Mutating a minibinder against a Desulfovibrio ferrophilus HTH-domain protein

The target was a putative transcription regulator containing an HTH domain, from Desulfovibrio ferrophilus, possibly just one domain of it.

Target sequence: MEKIIVNLCESLHLQKPNRQARLKAWMVTYGLESRELARAAGVSPQMMSMIISGRRAPRERIERLVQAGVPRELLPDPREGKRSSSSSIA

Starting binder sequence: PPYEVLRGLSREEVRMILLQMITIILYQLDDGGEDAERAFEMLREIARKNGIDDEEFDRLVEKVRRRKRQ

Predicted complex (target, then binder):
């Protein structure tokens, strides 16, 4: 699915989608809105908006989203750093 | 050819890919701009080649616009 999207973006002369665009596209696939993600993470709609944009990356809330089925690579990295802060995944 | 990327997919899978592409176009380009219009026309042709007519494509676009407007 993601490989097909990248190929189509190239065919349409579009730039590769950034993380936020990919997350939004993933949500469309499953008919999910921001409020449903907020409910799954136990956060306010305002906090969910900040998580989606990457302005906030609260570790516990992001882990709840991953456990609910959101792909980890589509969520902001709670370990902000130069050393590829998600290296614990390998 | 671009439309062959979707070969072998079910109609529902094609619809889901189209919804994702429409979302990407609307998030990355100005709605109504030349680049967005061109991207939509190219995507519409791909949809036609894979069994999605213009009326259905328009419904998919409106669905994404309504979600974005919220």
């Amino acid at each position: 699915m993601e490989k097909i999207i990248v190929n189509l973006c190239e065919s349409l002369h579009l730039q590769k989608p950034n993380r936020q665009a990919r997350l939004k596209a993933w949500m469309v696939t499953y008919g999910l809105e921001s409020r449903e993600l907020a409910r799954a993470a136990g956060v306010s709609p305002q906090m969910m908006s900040m998580i989606i944009s990457g302005r906030r990356a609260p570790r516990e809330r992001i882990e709840r989203l991953v456990q609910a089925g959101v792909p980890r690579e589509l969520l902001p990295d709670p370990r902000e750093g130069k050393r590829s802060s998600s290296s614990s995944i390998a | 050819p671009p439309y062959e990327v979707l070969r072998g997919l079910s109609r529902e899978e094609v619809r889901m890919i189209l919804l994702q592409m429409i979302t990407i176009i609307l998030y990355q380009l100005d709605d109504g701009g030349e680049d967005a219009e061109r991207a939509f026309e190219m995507l519409r042709e791909i949809a036609r080649k894979n069994g999605i007519d213009d009326e259905e494509f328009d419904r998919l676009v409106e669905k994404v616009r309504r979600r974005k407007r919220q």

Nothing here was measured: every structure and every effect on binding was computed.

1. The first design mutated glutamine 20 to tyrosine, in the binder's second helix, and was predicted to bind far more tightly than the starting sequence. Gln20 had lain against target Ile5 and Ala25 and hydrogen-bonded to target Thr29. Tyr20 gave up that bond, kept Ile5 and Ala25, and also reached target Trp26. Nearby, binder Met16 picked up target Tyr30, and binder Ile24 exchanged target Cys9 for Ala21 and Ala25. The aromatic ring probably filled this largely nonpolar site better than an amide could. This design became the incumbent, the best so far and the basis for further mutations.

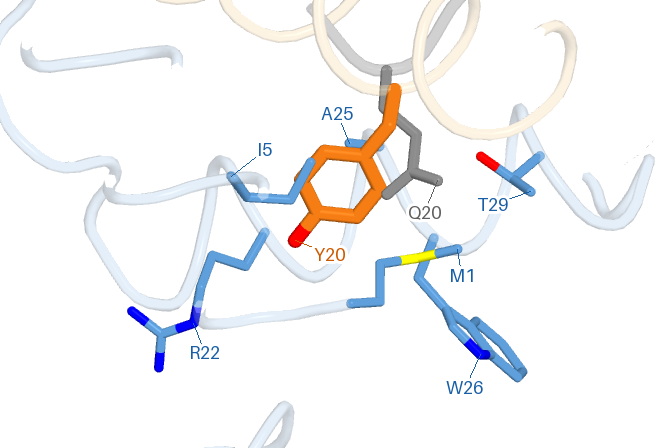
Binder glutamine 20 to tyrosine, with the old side chain in gray, the new one in orange, and target residues including Ile5, Ala25, Trp26 and Thr29 in blue. In every panel, a dashed line is a polar contact in that particular model; some don't hold up in repeat predictions, and the text doesn't count them.

2. Valine 5 to methionine, leucine 29 to arginine and arginine 67 to phenylalanine together left predicted binding essentially unchanged. In the binder's first helix, Met5 kept target Asn7 and Leu8 but lost Ile4. Loop residue Leu29 had only grazed target Leu14, and Arg29 found no lasting partner. In the fourth helix, Arg67 had touched target Val28 and hydrogen-bonded to the backbone of Leu32, whereas Phe67 spread over target Met27, Val28, Gly31, Leu32 and Glu33. The broader contact brought no net gain in this combination, and the incumbent stayed.

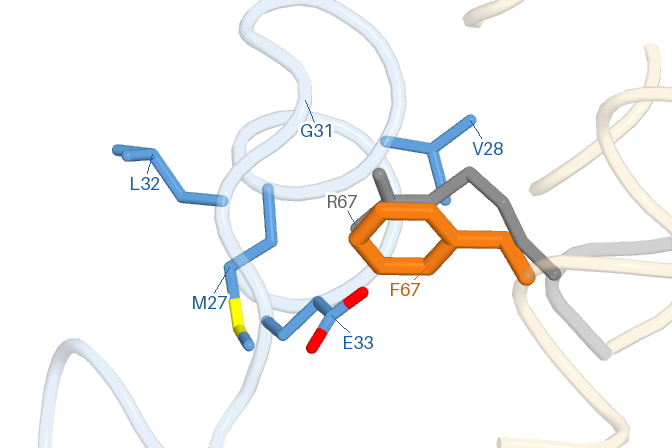
Binder arginine 67 to phenylalanine, with target Met27, Val28, Gly31, Leu32 and Glu33.

3. With tyrosine 20 to asparagine, predicted binding was sharply reduced. Asn20 still met target Ile5 and Ala25 but fell short of Trp26. The neighboring contacts that had arrived with tyrosine also disappeared: binder Met16 left target Tyr30, and binder Ile24 moved from target Ala21 and Ala25 back to Cys9. A new hydrogen bond from binder Gln28 to the backbone of target Asn18 did not compensate. Both amides had now fared much worse than the ring, suggesting that the site rewarded nonpolar bulk. Tyr20 was retained.

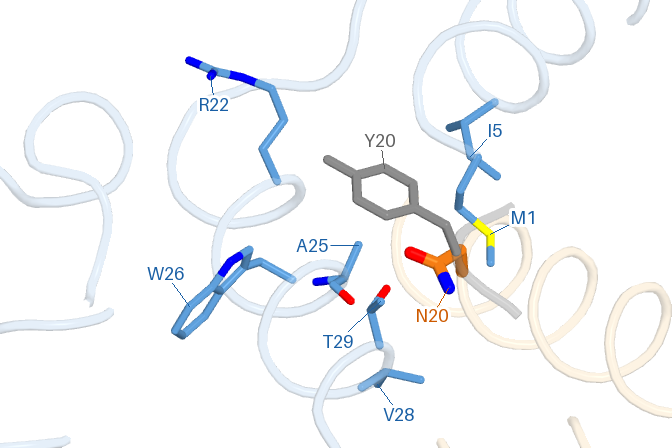
Binder tyrosine 20 to asparagine, with target residues including Ile5, Ala25 and Trp26.

4. Methionine 21 to alanine came out far behind the incumbent in the prediction. From the second helix, Met21 had rested on target Ile5, Leu8 and Cys9, a hydrophobic patch on the target's first helix. Ala21 only brushed target Leu8 and Leu12. Binder Leu9 and Leu43 gained contacts with target Ile4 and Leu8, respectively, but these apparently could not replace a long, flexible side chain fitted into the patch. The mutation was dropped.

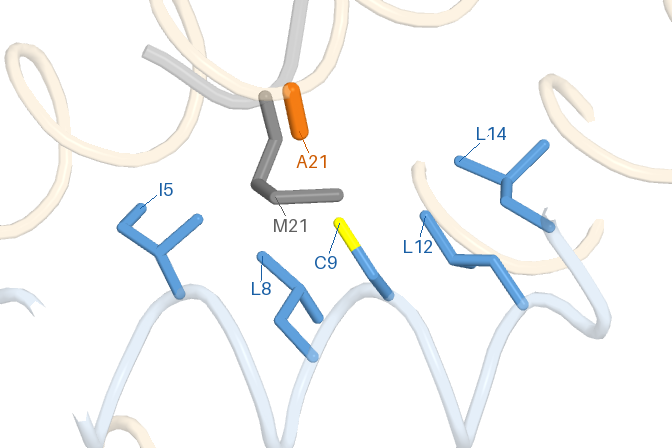
Binder methionine 21 to alanine, with target Ile5, Leu8, Cys9, Leu12 and Leu14.

5. Leucine 29 to aspartate made no appreciable difference to predicted binding. The leucine's contact with target Leu14 had been marginal, and Asp29 made no persistent contact at all. As arginine had also been accommodated in design 2, this binder loop position seemed to contribute little and to accept either charge. The incumbent kept Leu29.

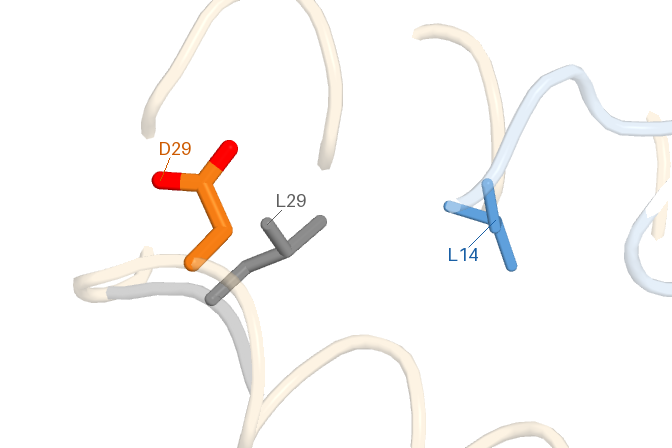
Binder leucine 29 to aspartate, with target Leu14.

6. A design combining leucine 9 to valine, methionine 21 to alanine and isoleucine 46 to valine was predicted to bind much more weakly. It could not be placed reliably on the target, so its contacts were unknown. In the incumbent, loop residue Leu9 had lightly touched target Ile4, and third-helix Ile46 had skimmed target Leu8 and Leu12. Removing Met21 had been very costly by itself and might have accounted for much of the loss, leaving the two valines unresolved. None of the mutations was kept.

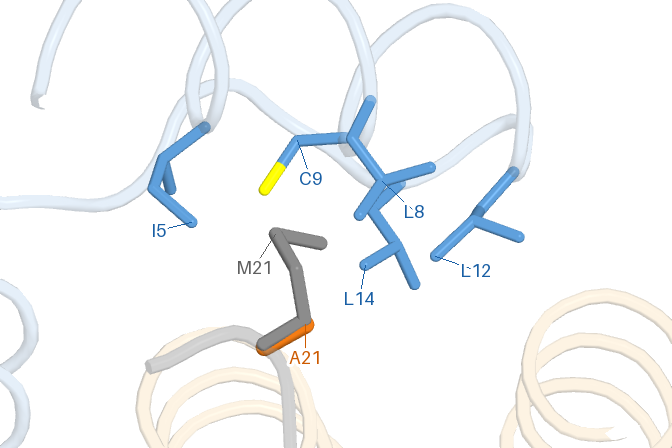
Binder methionine 21 to alanine, one of this design's mutations, with target Ile5, Leu8, Cys9 and Leu12.

7. Isoleucine 24 to threonine, glutamine 28 to lysine and leucine 43 to asparagine greatly reduced predicted binding, and no dependable complex emerged. Binder Ile24 had covered target Pro17, Ala21 and Ala25, while Gln28 had touched target Pro17 and hydrogen-bonded to the backbone of Gln15. Leu43, in the third helix, had sat against target Leu12. Putting polar groups at two hydrophobic contacts was a plausible cause, since burying them costs their bonds to water, but the three effects could not be separated. The incumbent stood.

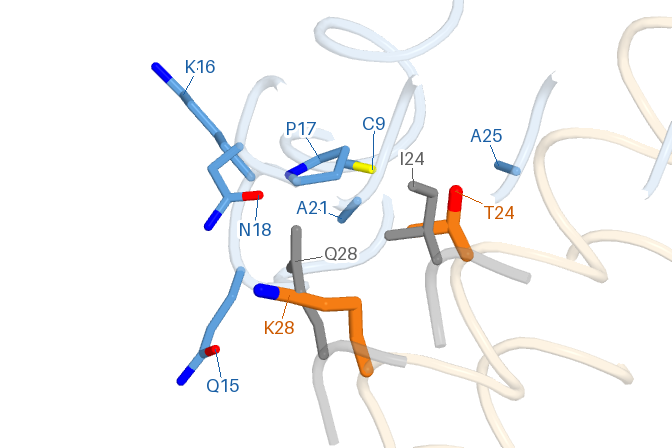
Binder glutamine 28 to lysine and isoleucine 24 to threonine, with target residues including Gln15, Pro17, Ala21 and Ala25.

8. Leucine 19 to glutamate, methionine 21 to glutamine and glutamine 28 to aspartate, all in the second helix, put the design far behind in the prediction. Its position on the target was too uncertain to read contacts from. Binder Leu19 had been in slight contact with target Thr29, and Gln28 had engaged target Gln15 and Pro17. Glutamine is about as long as methionine, but its amide would be expected to suit target Ile5, Leu8 and Cys9 poorly. That remained an inference, since either new acid could also have contributed. The design was discarded.

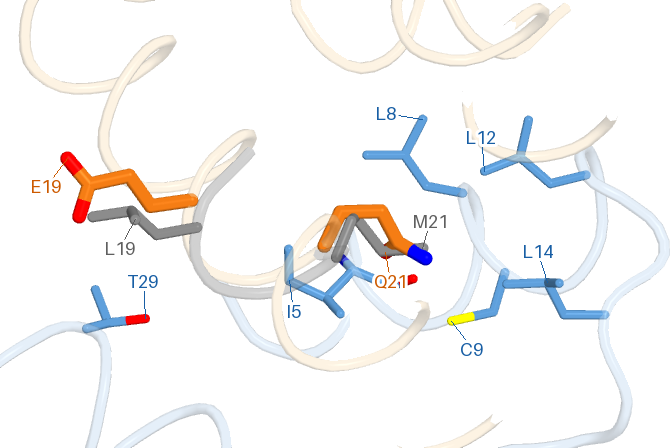
Binder methionine 21 to glutamine and leucine 19 to glutamate, with target residues including Ile5, Leu8, Cys9 and Thr29.

9. After lysine 68 to leucine, predicted binding was improved. Lys68, near the end of the fourth helix, had held no steady contact with the target, and Leu68 just reached target Val28. Elsewhere, binder Tyr27 came against target Gln20 and hydrogen-bonded to it. A nonpolar neighbor may have suited the valine better than a charged one, although so light a touch did not fully explain the gain. This design, carrying Tyr20 and Leu68, became the incumbent.

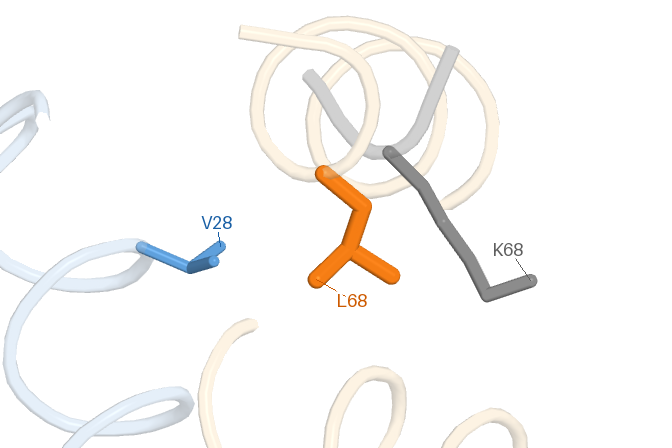
Binder lysine 68 to leucine, with target Val28.

10. Methionine 16 to lysine, in the second helix, left predicted binding about where it was. Lys16 lay on target Thr29 and Tyr30 just as Met16 had, and binder Arg38 gained a hydrogen bond to the backbone of target Leu12. The lysine's hydrocarbon stem probably stood in for methionine while its charge stayed in solvent. Met16 remained in the incumbent.

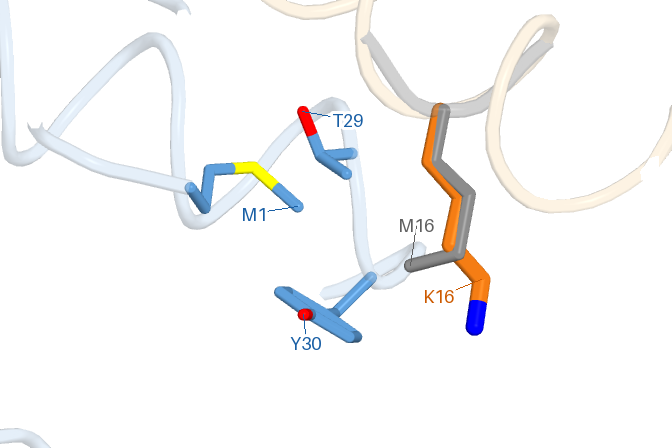
Binder methionine 16 to lysine, with target Met1, Thr29 and Tyr30.

11. The design with arginine 67 to alanine finished level with the incumbent in the prediction. Arg67 had contacted target Val28 and Gly31, and Ala67 retained only Val28. Neither this truncation nor the phenylalanine in design 2 had mattered much, so the long charged side chain appeared dispensable. The mutation was not carried forward.

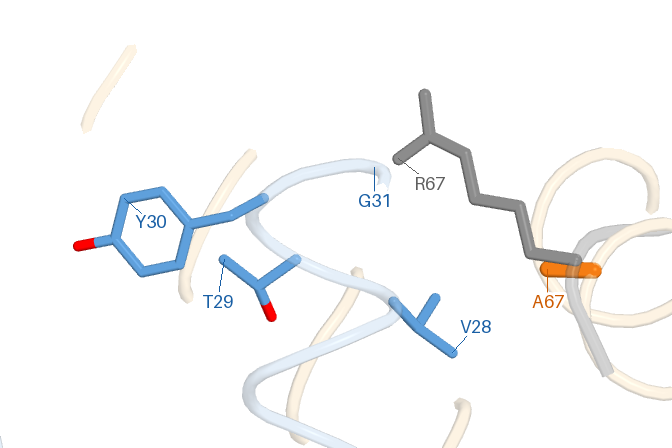
Binder arginine 67 to alanine, with target Val28, Thr29, Tyr30 and Gly31.

12. Predicted binding was again unchanged with isoleucine 17 to valine, tyrosine 20 to phenylalanine and arginine 67 to alanine. Val17, in the second helix, kept target Ile4 and added Met1, while Ala67 once more touched only target Val28. Phe20 preserved the ring's contacts with target Ile5, Ala25 and Trp26, added Arg22, and hydrogen-bonded through its backbone to Thr29. This suggested that the ring mattered more than the tyrosine hydroxyl, though the accompanying mutations could have masked a difference. The incumbent was not replaced.

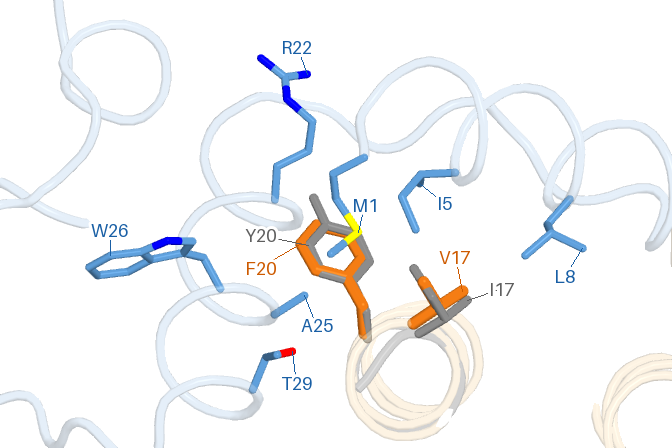
Binder tyrosine 20 to phenylalanine and isoleucine 17 to valine, with target residues including Met1, Ile5, Arg22, Ala25, Trp26 and Thr29.

13. Methionine 16 to leucine, glutamine 28 to glutamate and valine 64 to alanine gave a design predicted to bind more tightly. Leu16 kept target Thr29 but lost Tyr30. Glu28 lay against target Ala21, giving up the glutamine's hydrogen bond to the backbone of target Gln15. In the fourth helix, Ala64 had a fainter contact with target Val28 than Val64 had. Meanwhile binder Leu19 settled onto that valine, and binder Ile25 left target Leu14. With so much given up, the contacts offered no clear explanation, and no single mutation could be credited. All three joined Tyr20 and Leu68 in the new incumbent.

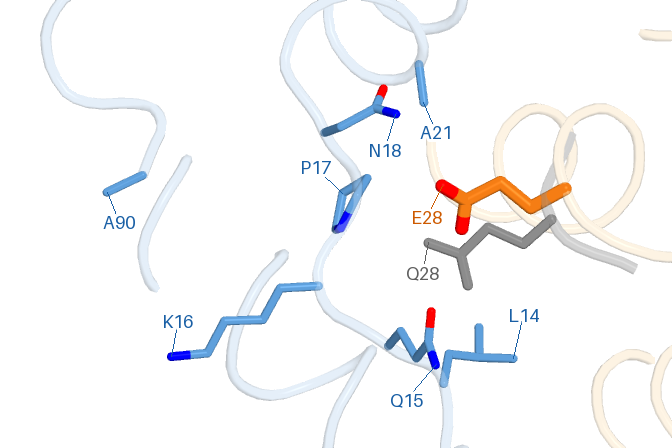
Binder glutamine 28 to glutamate, with target residues including Gln15, Pro17 and Ala21.

14. Leucine 19 to isoleucine was neutral for predicted binding. Both side chains rested on target Val28 and Thr29, so this surface seemed indifferent to where a nonpolar residue of that size branched. Leu19 was kept.

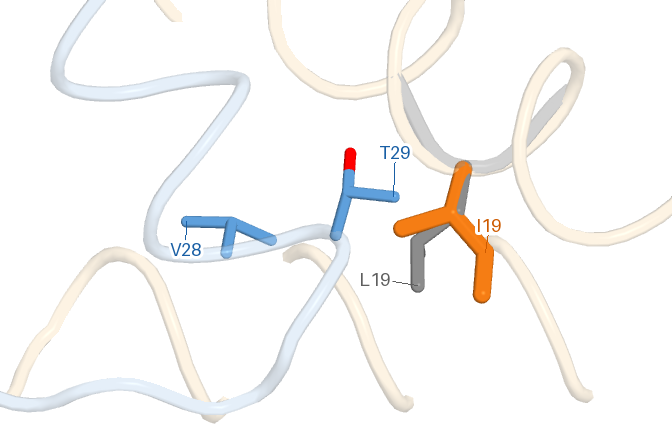
Binder leucine 19 to isoleucine, with target Val28 and Thr29.

15. With leucine 19 to proline, the design was predicted to bind more weakly. Pro19 made only glancing contact with target Val28 and Thr29. Binder Val5 lost target Ile4 and binder Gln70 lost target Glu33, although binder Leu16 and Leu68 gained target Tyr30 and Lys24, respectively. Proline is shorter than leucine and lacks the backbone NH that a helix uses for hydrogen bonding, so it may have both thinned the contact and strained the second helix. The incumbent stayed.

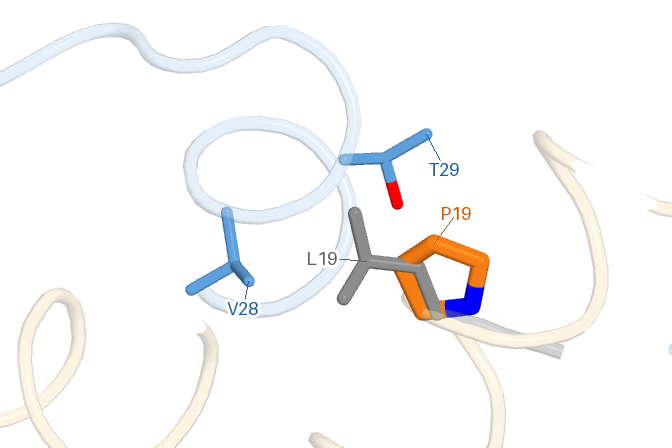
Binder leucine 19 to proline, with target Val28 and Thr29.

16. Tyrosine 27 to histidine, in the second helix, produced no clear change in predicted binding. Tyr27 had lain across target Gln20, Ala21 and Lys24 and hydrogen-bonded to Gln20. The smaller His27 touched only Ala21. The lost interactions were apparently worth little, perhaps because water could satisfy those polar target side chains just as well. Tyr27 was retained.

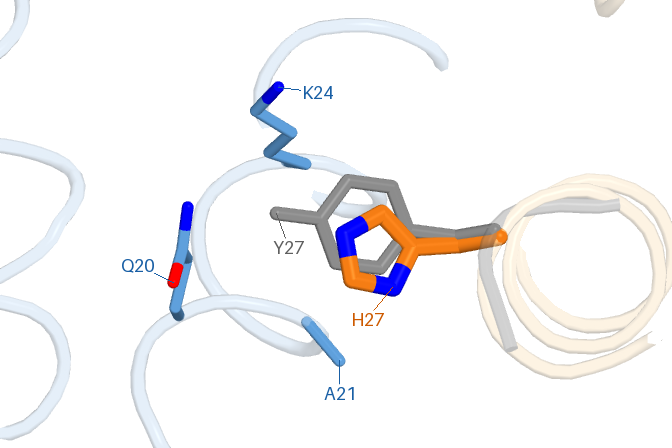
Binder tyrosine 27 to histidine, with target Gln20, Ala21 and Lys24.

17. Leucine 16 to tyrosine, alanine 64 to leucine and arginine 67 to lysine came out far behind in the prediction, with no trustworthy binding arrangement. Binder Leu16 had contacted target Thr29, and Ala64 had grazed target Val28. Arg67 had touched target Val28 and Gly31 and hydrogen-bonded to the Val28 backbone. Because position 67 had tolerated very different residues earlier, crowding by Tyr16 or Leu64 seemed the likelier cause, but neither was tested alone. The mutations were dropped.

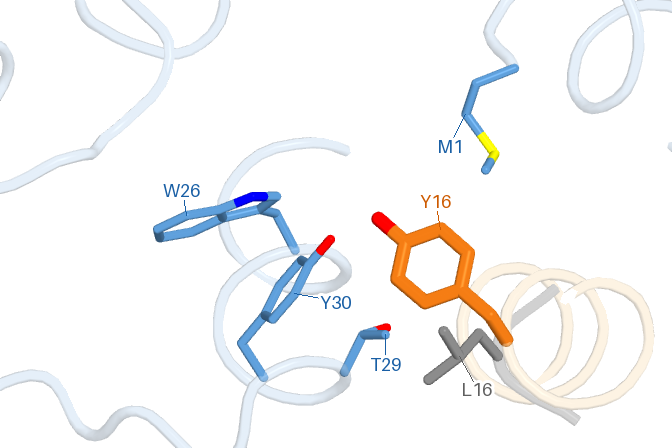
Binder leucine 16 to tyrosine, with target Met1, Trp26, Thr29 and Tyr30.

18. Valine 5 to methionine, this time by itself, left predicted binding unchanged. As in design 2, Met5 held target Asn7 and Leu8 and lost the valine's contact with Ile4. The extra length seemed to offer nothing here, and Val5 stayed.

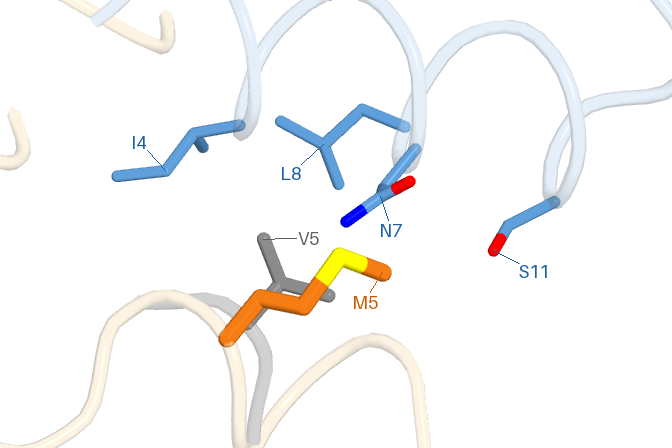
Binder valine 5 to methionine, with target Ile4, Asn7, Leu8 and Ser11.

Design 13 was the best overall. It carried Leu16, Tyr20, Glu28, Ala64 and Leu68, had a confidently modelled interface, and was predicted to bind far more tightly than the starting design.

Final binder sequence: PPYEVLRGLSREEVRLILLYMITIILYELDDGGEDAERAFEMLREIARKNGIDDEEFDRLVEKARRRLRQ

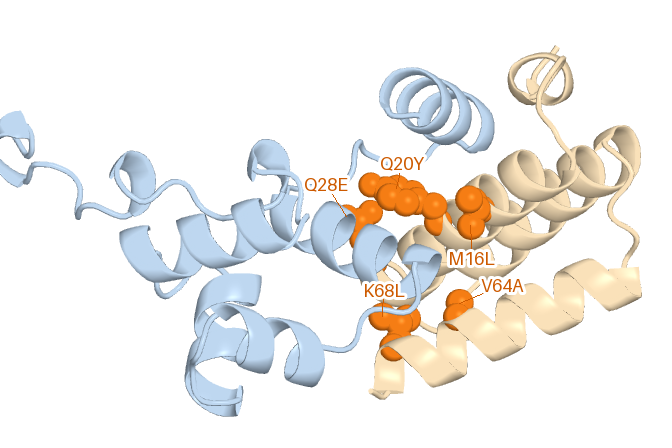
The final complex, with the target in pale blue, the binder in pale orange, and side chains that differ from the start as orange spheres.

Against this target, the predictions favored a binder helix laying hydrophobic side chains across two target helices. The clearest preferences were an aromatic ring at binder position 20, against target Ile5, Ala25 and Trp26, and a long nonpolar residue such as methionine at 21, against target Ile5, Leu8 and Cys9. Leucine or isoleucine suited binder position 19 beside target Val28 and Thr29, and leucine did better than lysine at 68, near the same valine. Binder Ile24 and Leu43 made further nonpolar contacts, while Leu16, Glu28 and Ala64 helped as a set, but none of these was assessed alone. Binder positions 5, 27, 29 and 67 were tolerant of the changes tried.

The predictions disfavored amides at binder position 20, alanine at 21 and proline at 19. Less certainly, because the evidence came from combined mutations, they argued against polar residues at 21, 24 and 43 and against bulkier side chains at 16 and 64.